The starting design is a nanobody that sits against an mRNA interferase from a Poribacteria bacterium, using its framework as well as CDR2 and CDR3.

Target sequence: MSPKIPNPRRGEVWDINFDPTIGTEIKKTRPAVVLNINSIRHLKIRLVAPITSWNNQYSNKIWVVEIKPDAANGLSHVSGVDTMQMKGVDTTRFLNKRGRLKATDMDEINAAIVAIIDFV

Starting nanobody, numbered sequentially along the chain: QVQLVESGGGLVQAGGSLRLSCAASGAAISRLDITWFRQAPGKEREFVAAVFTDDGSKTYLPSVKGRFTISRDNAKNTVYLQMSSLKPEDTAVYYCGGWRLGRSGDGDIEVYWGQGTQVTVSS

Computed backbone of the complex, before any changes:
Amino acid sequence: MSPKIPNPRRGEVWDINFDPTIGTEIKKTRPAVVLNINSIRHLKIRLVAPITSWNNQYSNKIWVVEIKPDAANGLSHVSGVDTMQMKGVDTTRFLNKRGRLKATDMDEINAAIVAIIDFV
Amino acid sequence: QVQLVESGGGLVQAGGSLRLSCAASGAAISRLDITWFRQAPGKEREFVAAVFTDDGSKTYLPSVKGRFTISRDNAKNTVYLQMSSLKPEDTAVYYCGGWRLGRSGDGDIEVYWGQGTQVTVSS
């Protein structure tokens, strides 16, 4: 039986296997959001940012975006999108779709990415 | 007004089966992404299963994969969660959540919740 190859779209939240990794890179299977534009979905790679449980210490970190859970995004609790752990991953790392983020959340994530890459 | 109403919960012995229903009104179920969550007393709400309209894909919590099946019946405007081989750890209030894009085109997402249905699995 051939497994179905995932074709994730921008804004979708998926469980992703990040292992193996090195150092302080994100590890294990974690939810993550797809960041890349949909017009390049023919590629076997996706740009993602991991999602972790919210910690009040993140409120002073411009690269962590707070996400409130809802039925659309499939998250269980208040979470943070860690744009400093943004990375390209092979589509075979995508395990389970949970949902997608709303446009306003994606706008905040874009703003965080723009800030940390010093875009002008 | 879109409404989601769950039904089919109850008391069942371990190893038994139940089918939960999530009936939609005010919108076609074929246009809603539907997610089942569950919440046990004192615990956080937990994702259980989802079915998506864009590609028909289905996602399951690993601990229920192979035991639970989500399905959509457009004729009855209902999503089902067929639960088999139930365990005491499956005891929870099960909620149906749904969402779709709003009409404005500005990326708004409309989110709907049911009231929940109790599932109790005795050993």

Every structure and outcome here is a computer prediction, and none has been measured.

The binder spans two neighboring patches. On the target's loop around A71, framework residues F37 and W113 and CDR3's V111 pack down, while the binder's E44 and R45 hydrogen-bond to target H77 and S76. Along the target strand from N96 to R100, the binder's F52 lies over K97, R98 and G99, its T59 hydrogen-bonds to the K97 backbone, and its D54 and D55 form salt bridges with that lysine. The binder's W99 links the patches, touching target A72 and R100. Each step alters the incumbent, the best design so far.

V111T in the binder is expected to raise affinity for the target. This CDR3 position packs on target A71 before and after, since threonine keeps valine's branched shape while trading a methyl for a hydroxyl. Elsewhere, binder D55 loses its salt bridge to target K97, so the contacts offer no obvious reason for the gain. T111 is carried forward.

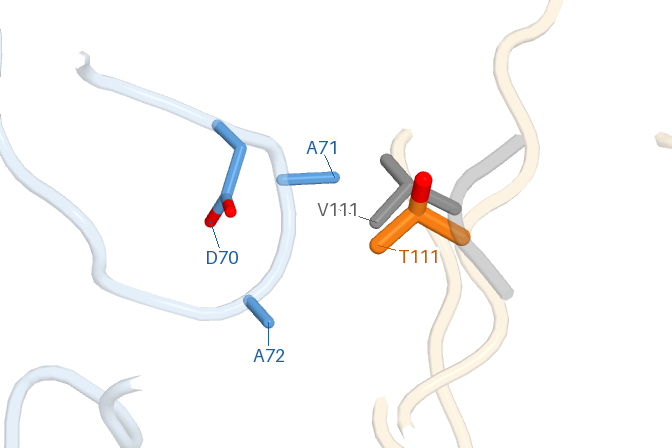
V111T beside target D70, A71 and A72, with the old side chain gray, the new one orange and target residues blue. These views use one predicted model apiece and draw its polar contacts as dashes; a bond that most other predictions lack is treated as absent in the text.

Taken on its own, T59W appears to strongly disfavor binding in the model. The CDR2 threonine packs on target N96 and K97 and hydrogen-bonds to the K97 backbone, whereas the tryptophan variant finds no reliable pose. An indole is probably too bulky this close to the strand. The incumbent stands.

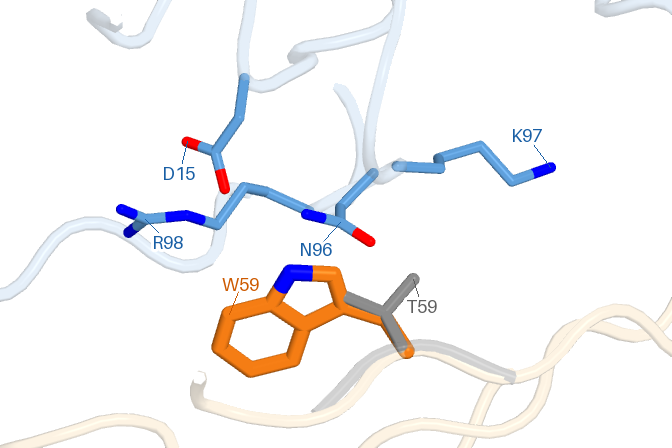
T59W laid onto the earlier design's pose, with target D15, N96, K97 and R98.

Carrying G98Q, the nanobody is predicted to be a much weaker binder than the incumbent. This CDR3 glycine only grazes target A71, yet with glutamine the model cannot place the binder with confidence. Glycine may be needed here for the loop's own shape or packing, and it stays.

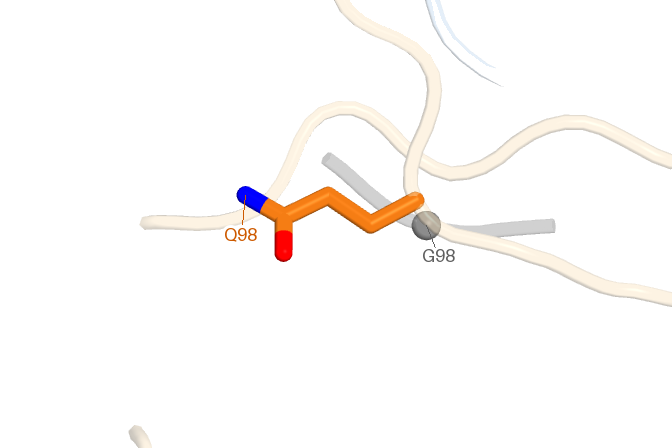
G98Q laid onto the earlier design's pose, with no target residue close enough to draw.

The L101E variant may well bind more tightly than the incumbent, going by the prediction. In CDR3, leucine merely brushes target R100, while glutamate forms a salt bridge with it. A greasy side chain with little to do gives way to the arginine's natural partner, which plausibly explains the gain. E101 joins the incumbent.

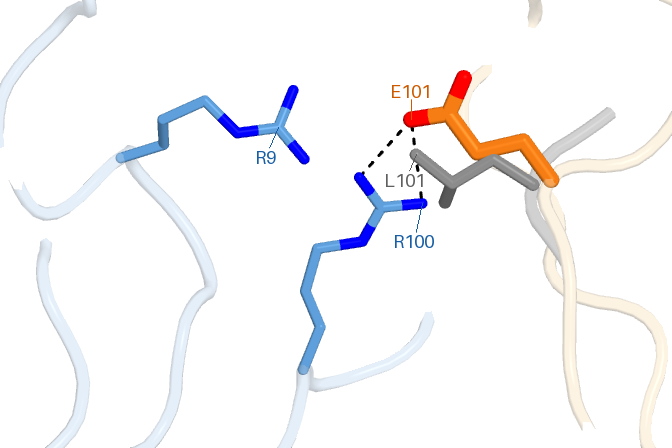
L101E with target R9 and R100.

T111S is expected to lower affinity sharply. Threonine packs on target A71, and serine hardly reaches it. Serine keeps the hydroxyl but lacks the branching methyl, and since valine also packs here, that branch seems to be what holds the contact. T111 remains.

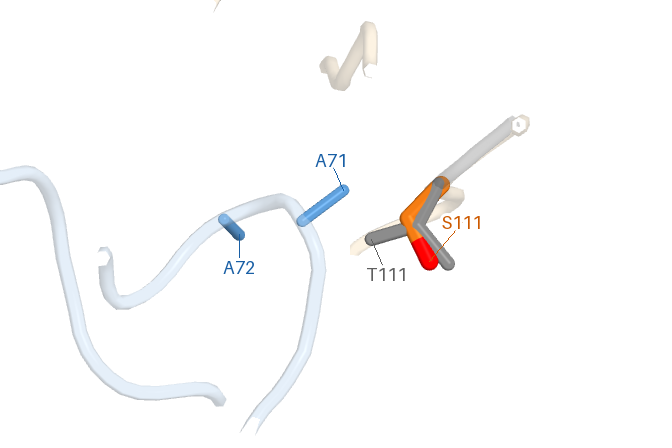
T111S with target A71 and A72.

On its own, T59H appears to favor binding in the model. Histidine keeps the packing on target N96 and K97 and the hydrogen bond to the K97 backbone, and it also reaches target W14. A small, polar aromatic ring seems able to extend the interface without giving up what threonine provides. H59 is adopted.

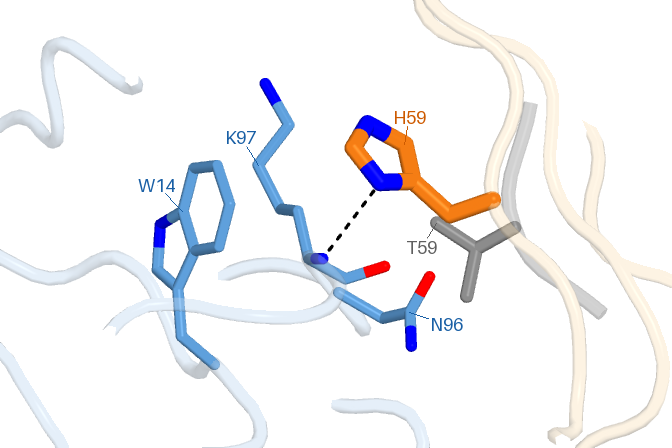
T59H with target W14, N96 and K97.

With H59W, the design is predicted to be a far weaker binder than the incumbent. Histidine's fit against target W14, N96 and K97 gives way to an uncertain pose, as happened when tryptophan replaced threonine. Aromatic character alone is evidently not enough, and the likely limit is size. Histidine stays.

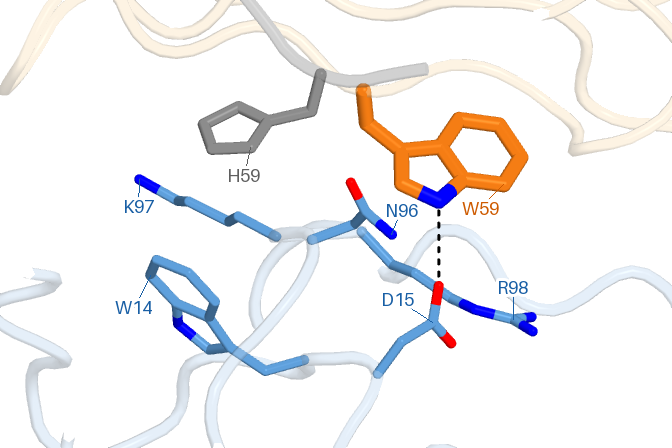
H59W with target W14, D15, N96, K97 and R98.

The G97M variant may well bind far less tightly, the model suggests. Like its neighbor, this glycine at the base of CDR3 makes only glancing contact with target A71, and methionine leaves no dependable pose. There may be no room for a long side chain beneath the loop, though the contacts cannot show that. The swap is dropped.

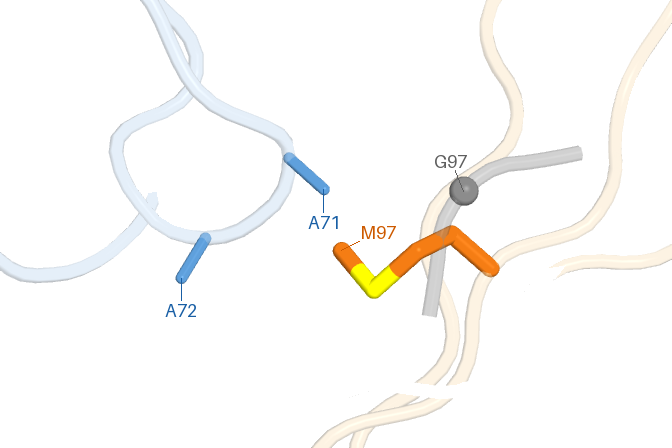
G97M with target A71 and A72.

Together, G98S and E101D are expected to lower affinity greatly. The incumbent has G98 skimming target A71 and E101 paired with target R100, while the variant has no trustworthy pose. Serine adds a side chain where glutamine already fared poorly, and aspartate keeps the charge but shortens its reach. Either could be responsible, and neither is kept.

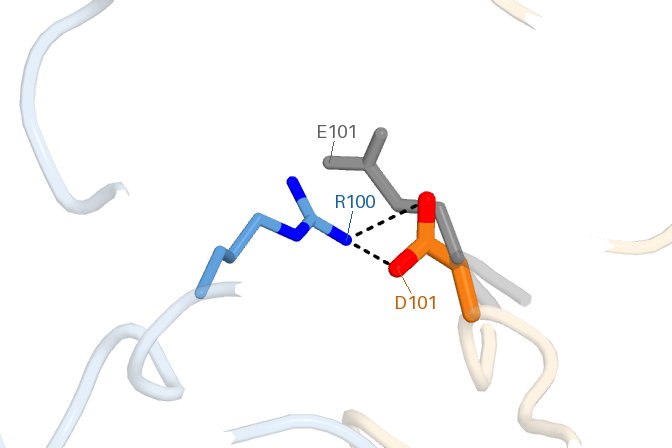
E101D with target R100.

Taken on its own, K58R appears to be about neutral for predicted binding. Neither lysine nor arginine at this CDR2 position makes a lasting contact with the target, and the charge is the same, so there is little to gain or lose. The incumbent keeps K58.

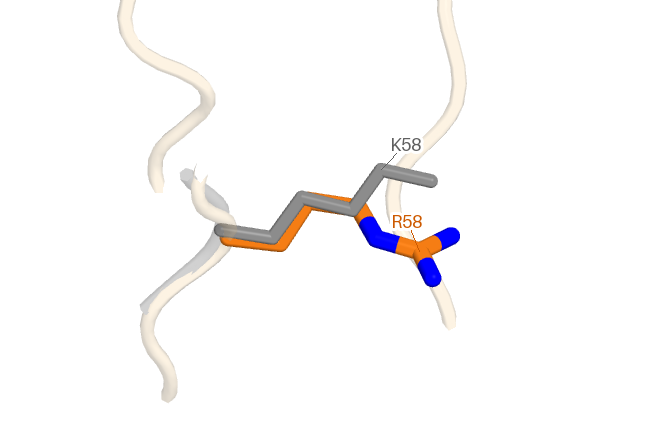
K58R, with no target residue near enough to draw.

Carrying F52M, the binder is probably much weaker than the incumbent, according to the model. The CDR2 phenylalanine lies across target K97, R98 and G99, and with methionine no convincing pose emerges. A flat, rigid ring suits a stretch of strand opened up by a glycine, and a flexible chain presumably cannot cover it as well. F52 is retained.

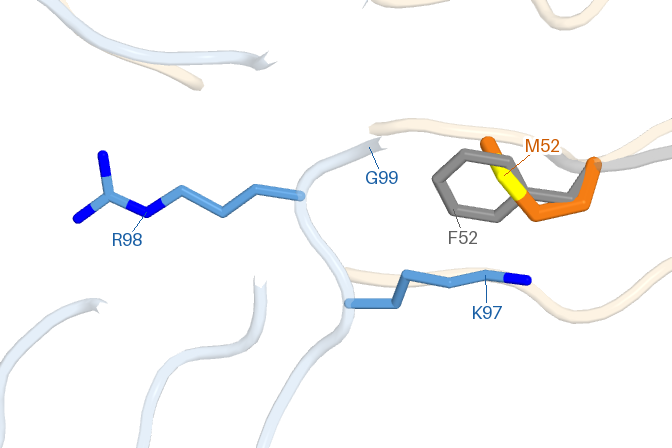
F52M laid onto the earlier design's pose, with target K97, R98 and G99.

The variant with T35S and S57N is predicted to bind less tightly than the incumbent. Position 35 in CDR1 only skims target A71 and R98 with either residue, while position 57 in CDR2 trades a faint contact with target K97 for one with target K4. Binder T111 also stops packing on target A71, which hints at a shift in seating that cannot be pinned on either swap. Both are set aside.

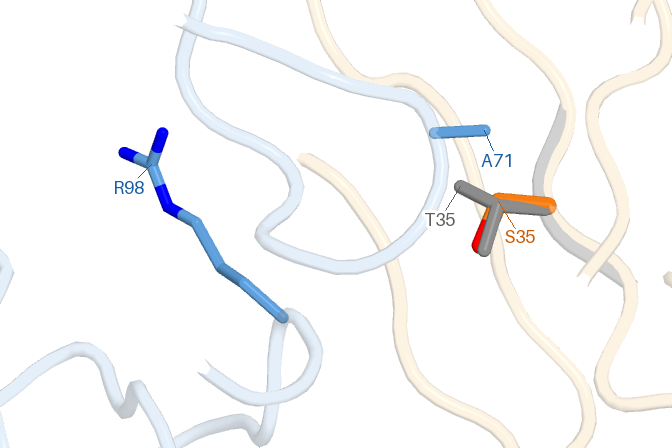
T35S with target A71 and R98.

H59T with W99Y is expected to lower affinity for the target. Going back to threonine gives up target W14. In CDR3, tyrosine keeps tryptophan's packing on target A72 and R100 but exchanges target G99 for A71. The earlier comparison at position 59 suggests the reversal costs something by itself, which leaves tyrosine's effect unclear. The incumbent is unchanged.

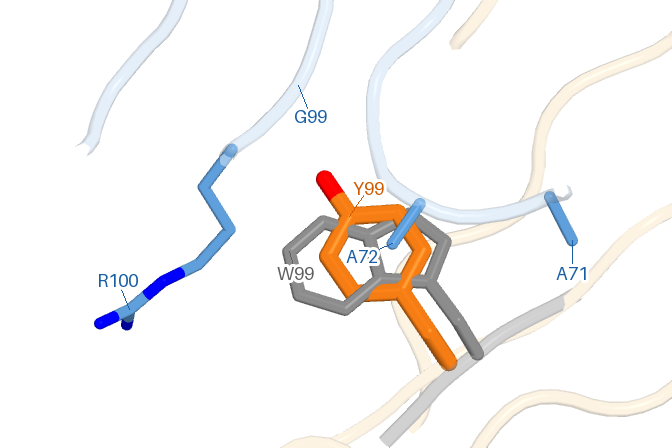
W99Y with target A71, A72, G99 and R100.

As a pair, D33N and D106N appear to favor binding in the model. Position 33 in CDR1 has no persistent target contact either way, and position 106 in CDR3 stays at the very edge of target A103. Each swap removes a negative charge while keeping the shape, which might alter loop conformation or longer-range electrostatics, but the contacts do not explain the gain or apportion it. Both are carried forward.

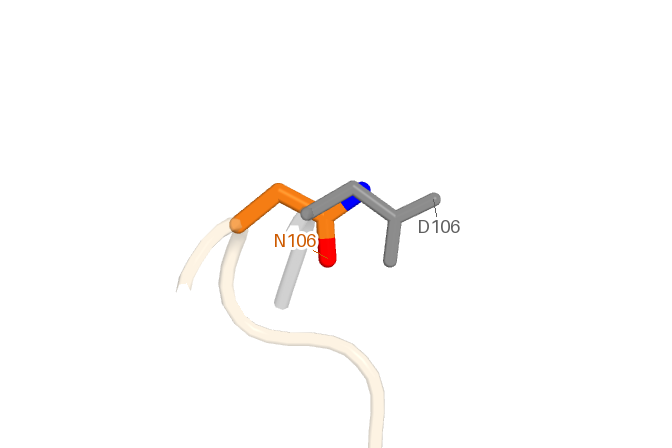
D106N, with no target residue within drawing range.

Carrying H59T and I109A, the nanobody is predicted to be a far weaker binder than the incumbent. Threonine again loses target W14, and in CDR3 alanine scarcely reaches target A72 and R100, where isoleucine packs. Framework F47 picks up packing on target G74 and a backbone hydrogen bond to target S76, apparently without making up the loss. Both swaps thin the interface and may share the blame, and neither is kept.

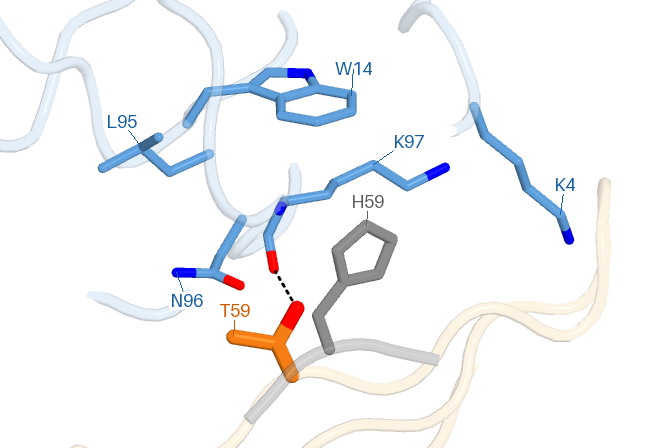
H59T with target K4, W14, L95, N96 and K97.

The best design overall carries D33N, T59H, L101E, D106N and V111T. It is predicted to bind far better than the start, with a confidently modelled interface.

Final sequence: QVQLVESGGGLVQAGGSLRLSCAASGAAISRLNITWFRQAPGKEREFVAAVFTDDGSKHYLPSVKGRFTISRDNAKNTVYLQMSSLKPEDTAVYYCGGWREGRSGNGDIETYWGQGTQVTVSS

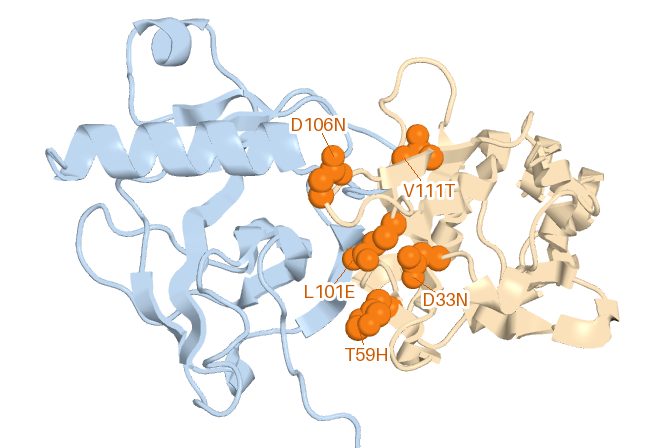
The final complex, with the target pale blue, the binder pale orange and the side chains that differ from the start as orange spheres.

Along the target's strand, the predictions favor a flat aromatic at binder position 52, over K97 to G99, and histidine at 59, which reaches target W14 while hydrogen-bonding to the K97 backbone. Target R100 is best served by a glutamate at binder position 101, with the binder's W99 and I109 packing against both that arginine and target A72. On target A71, they favor a small branched residue at 111, threonine ahead of valine and well ahead of serine. Neutral amides at binder positions 33 and 106 are favored as a pair.

Other contacts in the final design go untested by any swap. The binder's F37 and W113 pack on target A71, its E44 and R45 hold target H77 and S76, and its F47 rests on target R98. Binder D54 pairs with target K97 despite lying near target E12, and binder G107 hydrogen-bonds to target A103, backbone to backbone.

The predictions argue against tryptophan at binder position 59, methionine at 52, loss of the branch at 111 and, less certainly, trimming I109. They also discourage long side chains in place of the binder's G97 and G98, which seem to matter much more than their slight contact with the target would suggest.